# Side-chain substitutions in a nanobody designed against a DUF6953 protein

Target, a DUF6953 family protein from Paenibacillus: MNAKQVAMWLYNKVLDEEVVFQYHAVREIEEKFGEKFVYINKNGNKAINEKVTKAFREINVEGKVQWDALGYKWVLMLSDDEAEDLLKKL

Starting nanobody (VHH): EVQLVESGGGLVQPGGSLRLSCAASGFISSIYNMAWFRQAPGKEREFVAESFSNGGKRYGASVVGRFTMSRDDSKNTVYLQMNSLRAEDTAVYYCAAAVRVEDDDYTHYWGQGTLVTVSS

Co-folded model of the target and the binder:
């Protein structure tokens, strides 16, 4: 398992779940893929390895997934057309 | 280093509208995203709306279709247009900003809040 494969897993998780909290993603990545994909940041919090986050940014070129720094989570951003279609199904 | 000041709260009838403002000052070039939260008495703080510097916006399920967030970059101000107000929208509304310190580090700033009361 390499950093690009872990990043793709995270990207697909956000596409499927629409909201993914960082603490939950970090725990799953460590459990499923191993400790080398996580580290302890300057604030003492467990975080996703920089190689993974770099690969994630390269996958997310269209900006469909947005980091929410207030909620510490990734969120799925819908276009106006996509949001309208979702509201019609509700 | 960032100061947020909310305004525009008040008393309004059910079905009415209000527009809240959140003016930002200080080191505002480092703001990553801004959001509105609300807290009713005895309840936990609830997410209402957020905007990102790239223009993306997101809304809480209880307000989508009724509330609209917008920005005026020339005034460093975000707005919350609240339409079709209901009694359950009564709360203190808070503006919050995440300010980037480093690539993966953020500091949060909160305003003091503005009271919105929806009552007949």
């Amino acid at each position: 398992m390499n950093a690009k494969q872990v990043a793709m897993w995270l990207y697909n998780k956000v596409l499927d779940e629409e909201v993914v909290f960082q603490y939950h993603a970090v725990r799953e990545i460590e459990e499923k893929f191993g400790e080398k994909f996580v580290y302890i940041n300057k604030n003492g919090n467990k975080a996703i390895n920089e190689k993974v986050t770099k690969a994630f940014r390269e996958i997310n070129v269209e900006g469909k997934v947005q980091w929410d720094a207030l909620g510490y989570k990734w969120v799925l951003m819908l276009s106006d057309d996509e949001a309208e279609d979702l509201l019609k199904k509700l | 280093e960032v100061q947020l000041v909310e305004s525009g709260g008040g008393l309004v009838q059910p079905g009415g509208s209000l527009r809240l403002s959140c003016a930002a000052s200080g080191f505002i070039s480092s703001i990553y995203n801004m959001a509105w939260f609300r807290q009713a008495p005895g309840k936990e703080r609830e997410f209402v709306a957020e905007s990102f510097s790239n223009g993306g916006k997101r809304y809480g399920a209880s307000v989508v279709g009724r509330f609209t967030m917008s920005r005026d970059d020339s005034k460093n101000t975000v707005y919350l247009q609240m339409n079709s107000l209901r009694a359950e929208d009564t709360a203190v509304y808070y503006c919050a900003a995440a300010v980037r310190v480093e690539d993966d580090d953020y500091t949060h700033y909160w305003g003091q809040g503005t009271l919105v009361t929806v009552s007949s």

The site spanned the target's Gln66–Trp74 stretch, neighbouring loop and strand residues from Tyr39 to Asn45, and a helical face bearing Thr53 and Arg57. The binder's CDR1 and CDR2 initially lay mainly along target Gln66–Leu70, while CDR3 also reached target Tyr39, Lys42 and Tyr72. Residues are numbered sequentially along each chain, rather than by an antibody scheme.

All structures and outcomes were computed, and none was tested experimentally. Each candidate carried substitutions in the binder and was compared with the template, the best design up to that point.

## Gly56→His + Asp104→Tyr + Asp105→Glu

Adding Gly56→His + Asp104→Tyr + Asp105→Glu was predicted to tighten binding. Position 104 traded a hydrogen bond to target Tyr39 for packing against Thr53, Trp67 and Trp74, a surface suited to an aromatic ring. The longer Glu105 hydrogen-bonded to target Asn41, Asn43 and Asn45, and His56 to target Gln66, where their predecessors had made only glancing contact. Binder Asp103 also engaged target Thr53 and Arg57, although binder Asn33 lost its bond to Asp68. The substitutions shared the credit, and this candidate became the template.

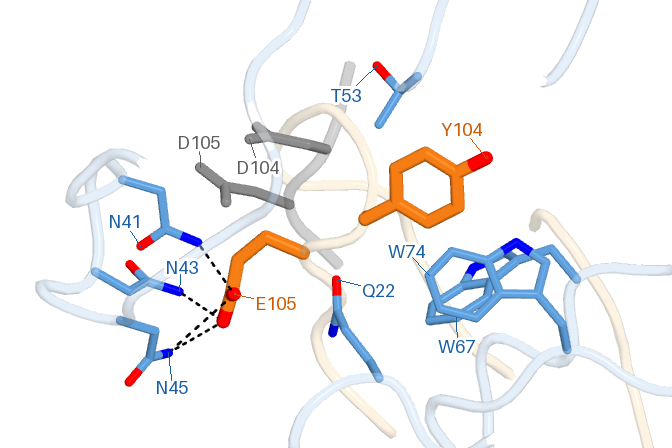
Asp104→Tyr + Asp105→Glu near target Asn41, Asn43, Thr53, Trp67 and Trp74, with old side chains gray, new ones orange and target residues blue. Each close-up shows one of several predicted models, with close polar atoms joined by dashes; the discussion ignores those that don't recur across predictions.

## Glu50→Leu + Phe52→Leu

The Glu50→Leu + Phe52→Leu variant was expected to be far less able to bind, and had no reliable pose. It removed an acid lying close to target Asp68, but also the ring resting on target Gln66 and Asp68. Any relief of repulsion was apparently insufficient.

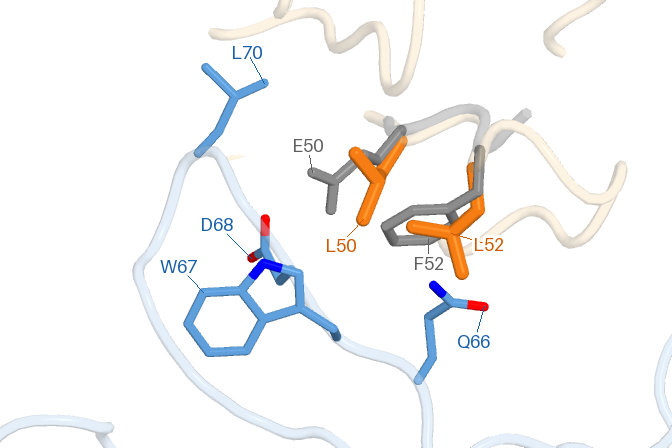
Glu50→Leu + Phe52→Leu overlaid on the template pose, beside target Gln66, Trp67 and Asp68.

## Tyr104→Asn + Glu105→Asn + His108→Asn

With Tyr104→Asn + Glu105→Asn + His108→Asn, predicted binding fell sharply. Short amides replaced the tyrosine against the target's tryptophans, the glutamate among its asparagines, and a histidine that bonded to the target Ala69 backbone and lay against Leu70 and Tyr72. They probably lacked the necessary bulk and reach.

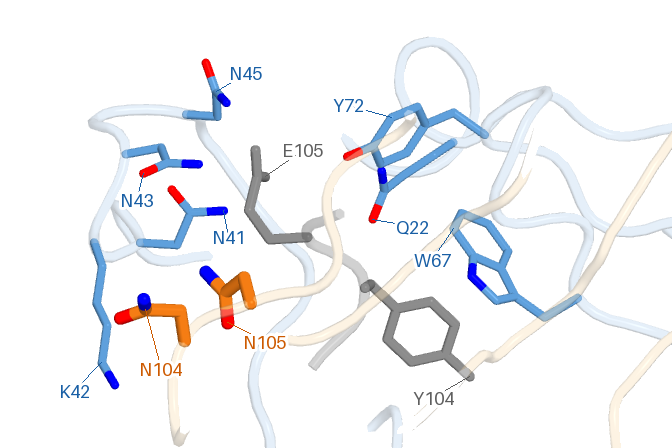
Tyr104→Asn + Glu105→Asn overlaid on the template pose, near target Asn41, Asn43, Asn45 and Trp67.

## Phe52→Ile + Tyr104→Trp + Tyr106→Thr

The modelled effect of Phe52→Ile + Tyr104→Trp + Tyr106→Thr on target engagement was a large reduction. Threonine could hardly cover target Trp67, Ala69 and Tyr72 as Tyr106 had, and tryptophan may have crowded position 104. Without a dependable pose, neither effect could be separated from the change at 52.

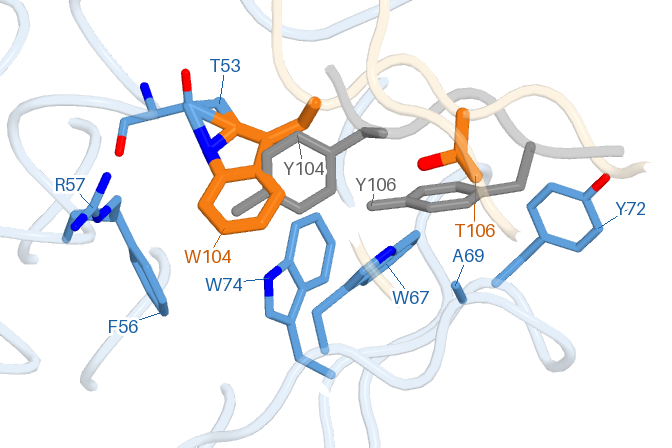
Tyr104→Trp + Tyr106→Thr near target Thr53, Trp67, Tyr72 and Trp74.

## Phe52→Ile

Phe52→Ile alone was predicted to weaken binding, and the binder's placement became uncertain. A branched aliphatic side chain seemed a poor replacement for the flat ring against target Gln66 and Asp68, and offered these polar residues no hydrogen bonds.

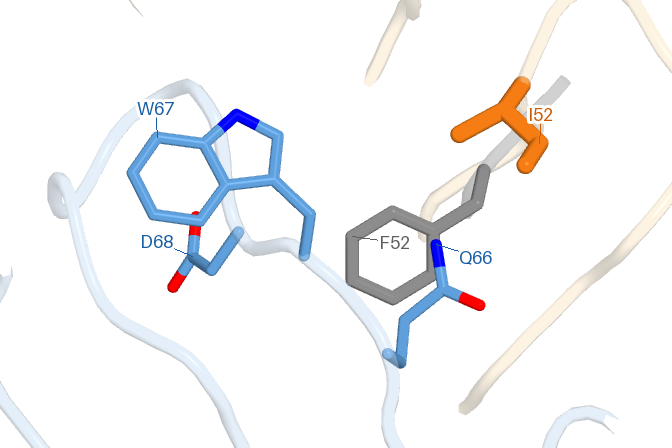
Phe52→Ile beside target Gln66, Trp67 and Asp68.

## Tyr104→Asn

The Tyr104→Asn variant was expected to bind less well. Asn104 hydrogen-bonded to target Thr53 but gave up the packing on Trp67 and Trp74. Despite new bonds elsewhere, binder Glu105 lost those to target Asn41 and Asn43, and binder Asp103 lost its bond to Thr53 and approached the target's like-charged Glu50. The tyrosine thus appeared to position its neighbours as well.

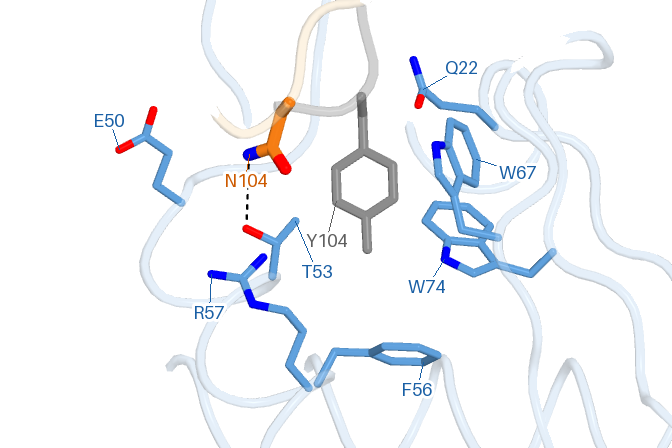
Tyr104→Asn among target Glu50, Thr53, Trp67 and Trp74.

## His56→Lys + His108→Asn

For His56→Lys + His108→Asn, computed binding was far below the template's. A flexible cation replaced the histidine bonded to target Gln66, and the ring against target Leu70 and Tyr72 was removed. Either could have unsettled the pose.

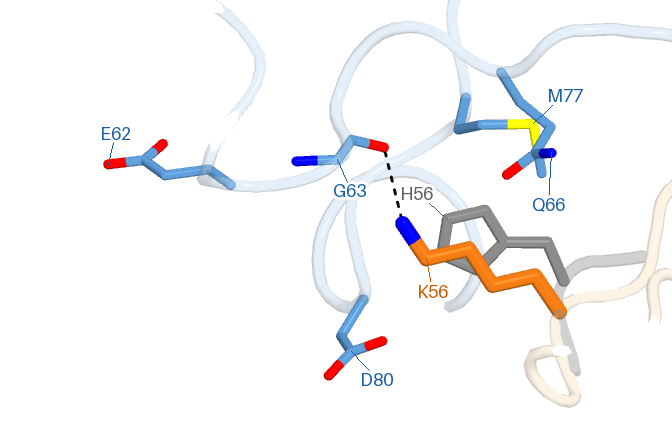
His56→Lys near target Glu62, Gln66, Met77 and Asp80.

## Tyr104→Arg + Tyr106→Leu

Tyr104→Arg + Tyr106→Leu greatly reduced predicted engagement. Both tyrosines had packed against target Trp67, so this candidate stripped much of its aromatic cover. Arginine also plausibly brought positive charge near target Arg57.

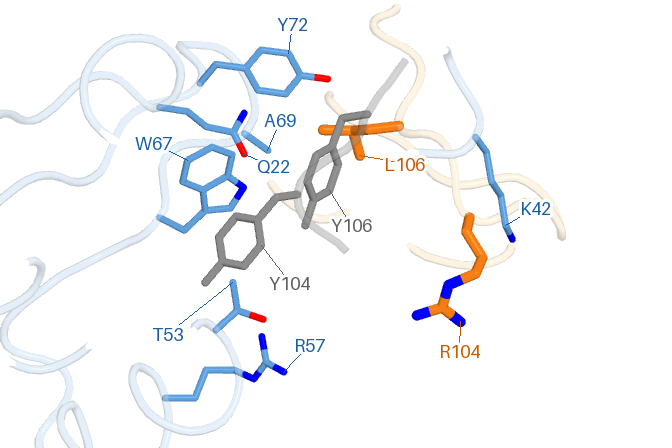
Tyr104→Arg + Tyr106→Leu overlaid on the template pose, near target Arg57, Trp67 and Tyr72.

## Ala35→Leu + Glu102→Gln + Tyr106→Phe

Introducing Ala35→Leu + Glu102→Gln + Tyr106→Phe was expected to make binding much weaker. Glu102 had bonded to target Tyr39 and the Lys42 backbone, Tyr106 had covered target Trp67, and Ala35 had only grazed target Leu70. Glutamine and phenylalanine could in principle preserve their contacts, so the interface did not explain the loss. Leucine may have crowded the nanobody itself.

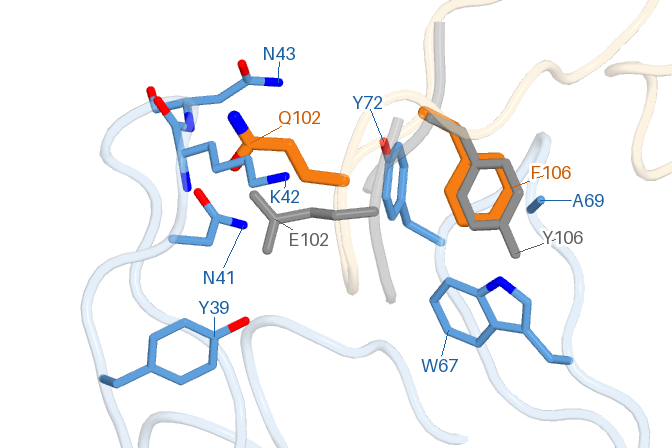
Glu102→Gln + Tyr106→Phe overlaid on the template pose, near target Tyr39, Lys42, Trp67 and Tyr72.

## Phe52→Leu + Arg58→Asn + Glu102→Arg

The Phe52→Leu + Arg58→Asn + Glu102→Arg variant was modelled as far less able to bind. It removed the ring at 52 and the salt bridge from Arg58 to target Asp68, and reversed a charge beside target Lys42. Repulsion there was a plausible, untested contributor.

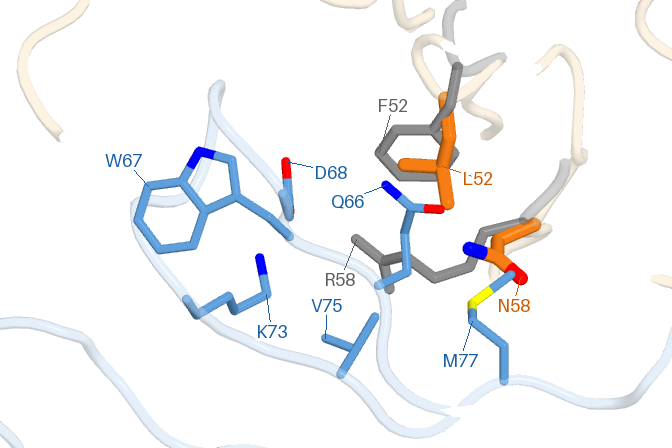
Phe52→Leu + Arg58→Asn overlaid on the template pose, near target Gln66, Asp68, Lys73 and Val75.

## Ala98→Ser + Tyr104→Arg

With Ala98→Ser + Tyr104→Arg, predicted binding dropped steeply. Serine put a hydroxyl where alanine had met the nonpolar target Ala69 and Leu70, and arginine again displaced the ring from the target's tryptophans. Both changes probably suited these hydrophobic surfaces poorly.

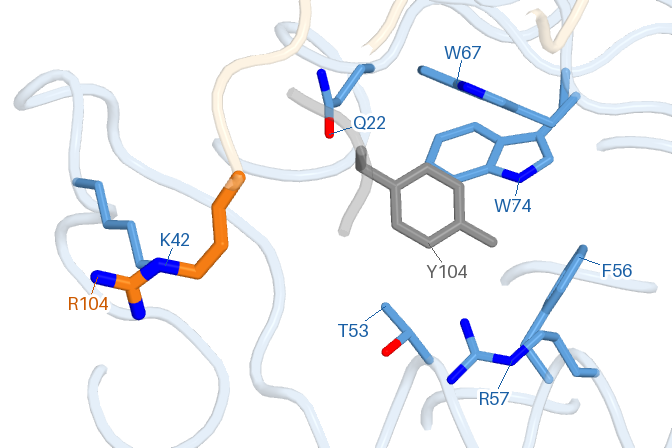
Tyr104→Arg overlaid on the template pose, near target Thr53, Arg57, Trp67 and Trp74.

## Asp103→Glu + His108→Ala

The computed effect of Asp103→Glu + His108→Ala was much poorer engagement. Glutamate kept the charge that paired with target Arg57, though its length may have disturbed the bond to Thr53. Alanine removed most of the side chain against target Leu70 and Tyr72, chemically the more drastic change.

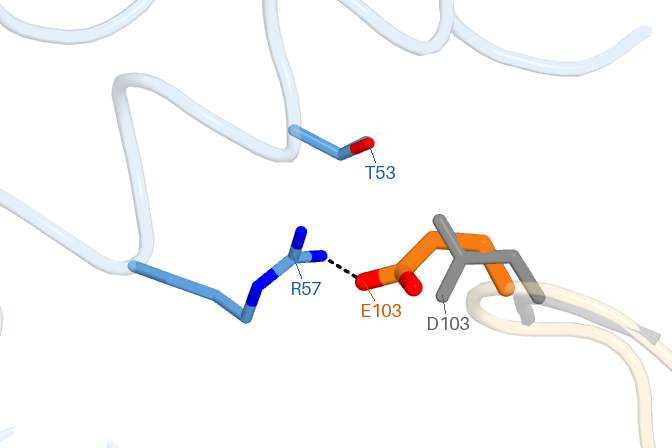
Asp103→Glu beside target Thr53 and Arg57.

## Asn33→Gln + Arg58→Ser

Adding Asn33→Gln + Arg58→Ser was predicted to strengthen binding. Asn33 had merely rested on target Leu70. The longer glutamine kept that contact and hydrogen-bonded to target Asp68 and the backbone of Ala69 and Leu70. Ser58 made no lasting contact, giving up arginine's salt bridge to Asp68 and packing on target Val75 and Met77, but also its proximity to the like-charged Lys73. Either substitution could have contributed, and both entered the template.

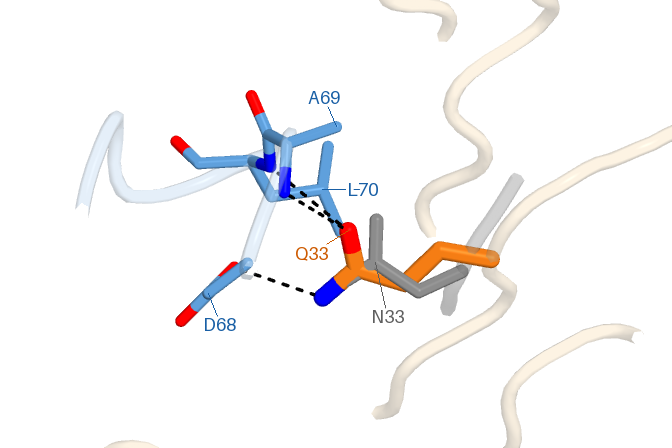
Asn33→Gln beside target Asp68, Ala69 and Leu70.

## Asn54→Ser + Tyr106→Met + His108→Val

The Asn54→Ser + Tyr106→Met + His108→Val variant was expected to bind far more weakly. It shortened a side chain bonded to target Gln66 and replaced the rings lying along target Trp67–Tyr72. No convincing pose emerged, suggesting that hydrophobicity alone might not suffice there.

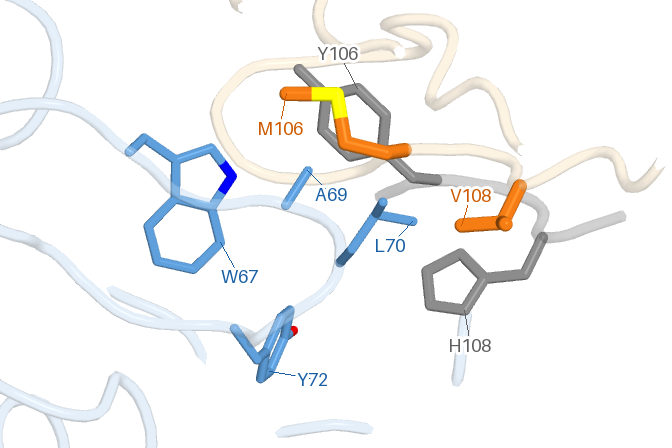
Tyr106→Met + His108→Val near target Trp67, Ala69, Leu70 and Tyr72.

## Glu50→Gln + Phe52→Pro + Asp103→Tyr

For Glu50→Gln + Phe52→Pro + Asp103→Tyr, predicted binding was well below the template's. Neutralizing binder Glu50 might have eased repulsion from target Asp68, but proline risked distorting CDR2, and tyrosine could not keep the salt bridge to target Arg57.

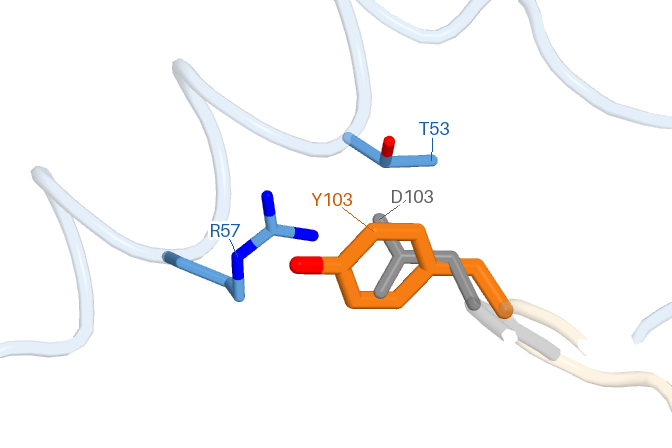
Asp103→Tyr beside target Thr53 and Arg57.

## Tyr32→Trp + Tyr104→Leu

Tyr32→Trp + Tyr104→Leu markedly reduced modelled engagement. Tyr32 had bonded to target Gln66 and the Trp67 backbone while lying against Trp67 and Ala69, a space that tryptophan may have overfilled. Leucine at 104 offered the target's tryptophans a smaller, nonaromatic surface.

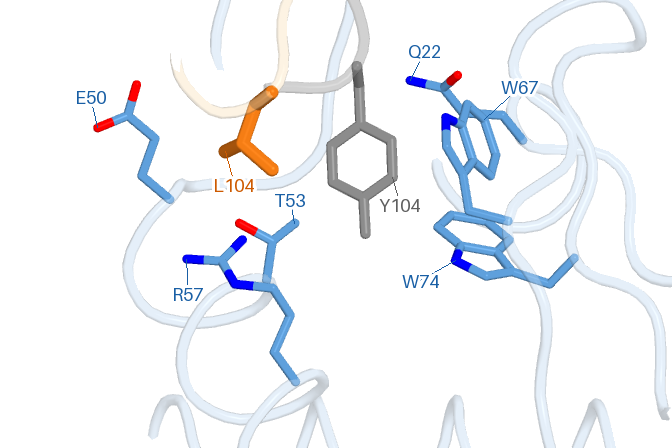
Tyr104→Leu among target Thr53, Trp67 and Trp74.

## Phe52→Gln

Introducing Phe52→Gln was expected to make binding tighter. In place of packing on target Gln66 and Asp68, glutamine hydrogen-bonded to the target Trp67 backbone. Binder Tyr32 lost its bonds to that backbone and Gln66, while the binder's Tyr104 backbone bonded to target Gln22, and Glu102 and Glu105 settled against target Asn41. Together with the isoleucine result, this suggested that the polar surface tolerated a ring but preferred a hydrogen-bonding partner. Gln52 joined the template.

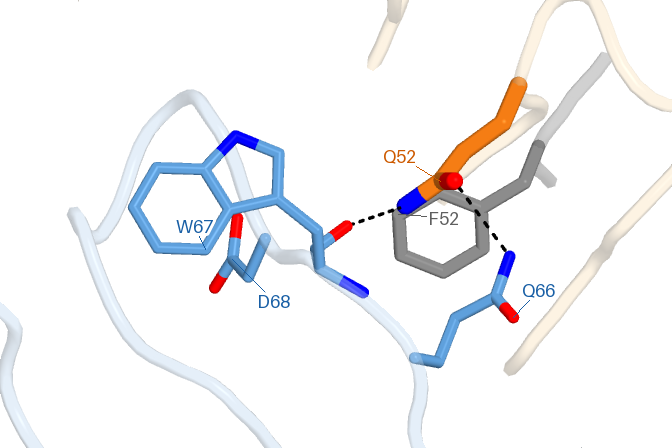
Phe52→Gln beside target Gln66, Trp67 and Asp68.

## Tyr32→Phe + Ala35→Arg + Glu102→Gln

The Tyr32→Phe + Ala35→Arg + Glu102→Gln variant was predicted to be much less able to bind. Tyr32 now only packed on target Trp67 and Ala69, which phenylalanine could also do. Likelier causes were a bulky charge at 35, near target Leu70, or loss of the acid beside target Lys42, even though that acid also lay near the target's Glu50.

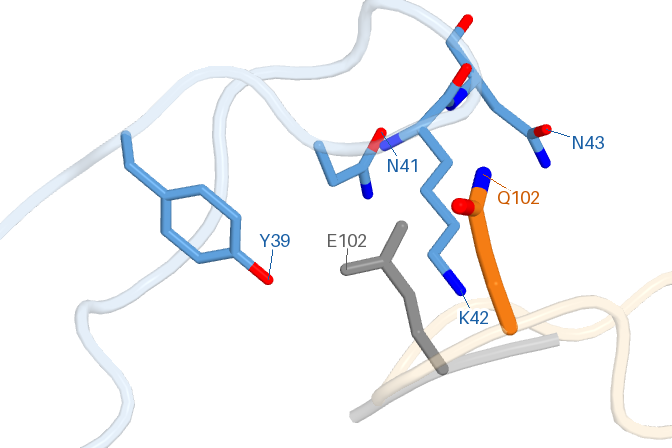
Glu102→Gln overlaid on the template pose, near target Tyr39, Asn41 and Lys42.

## Ala97→Val + Tyr106→Lys

With Ala97→Val + Tyr106→Lys, computed binding fell far below the template's. Ala97 had scarcely reached target Leu70, whereas Tyr106 had covered target Trp67, Ala69 and Tyr72. Lysine probably matched that surface poorly, although valine could also have disturbed the base of CDR3.

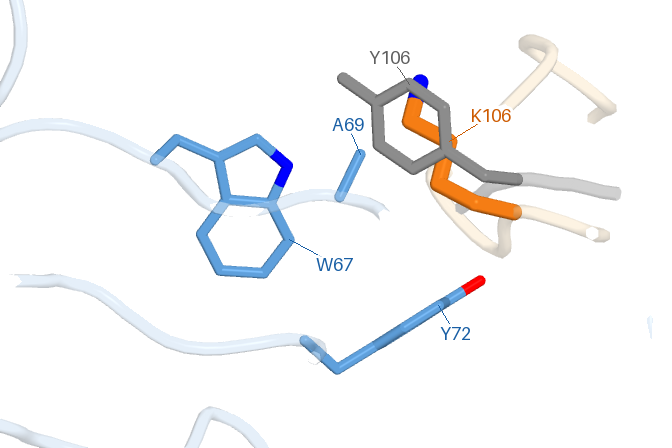
Tyr106→Lys overlaid on the template pose, near target Trp67, Ala69 and Tyr72.

## The resulting design

The best design overall carried Asn33→Gln + Phe52→Gln + Gly56→His + Arg58→Ser + Asp104→Tyr + Asp105→Glu. It was predicted to bind far better than the starting nanobody, with a confidently modelled interface.

Final sequence: EVQLVESGGGLVQPGGSLRLSCAASGFISSIYQMAWFRQAPGKEREFVAESQSNGHKSYGASVVGRFTMSRDDSKNTVYLQMNSLRAEDTAVYYCAAAVRVEDYEYTHYWGQGTLVTVSS

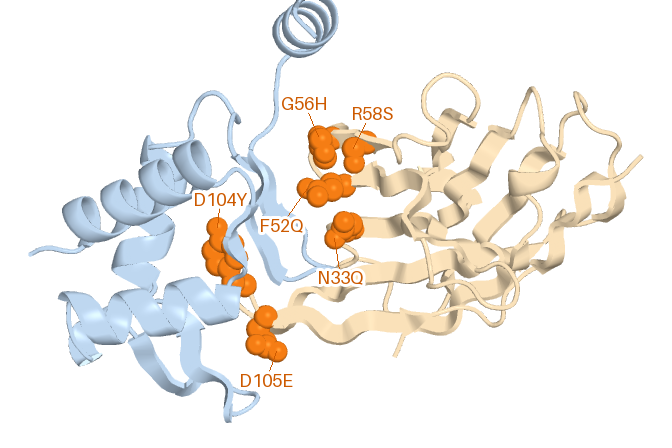
The final complex, with the target pale blue, the binder pale orange and side chains differing from the start as orange spheres.

## What the target wants from a binder

The predictions favored aromatic cover around target Trp67: binder Tyr104 against Thr53, Trp67 and Trp74, Tyr32 and Tyr106 against Trp67 and Ala69, and His108 against Leu70 and Tyr72. Small alanines at binder positions 96 and 98 completed the packing on Leu70.

Polar contacts surrounded this core. Glutamines at binder positions 33 and 52 reached the target's Trp67–Leu70 backbone, and His56 rested on target Gln66 and Met77. Among the binder's acids, Glu102 met target Tyr39 and Lys42, Asp103 paired with Arg57, and Glu105 reached the asparagine cluster. A salt bridge from binder position 58 proved dispensable alongside Gln33.

The predictions most directly disfavored isoleucine at binder position 52 and asparagine at 104. Replacing Tyr106 or His108, enlarging Ala35, and removing the CDR3 acids also appeared best avoided, although these changes were only examined in combination with others.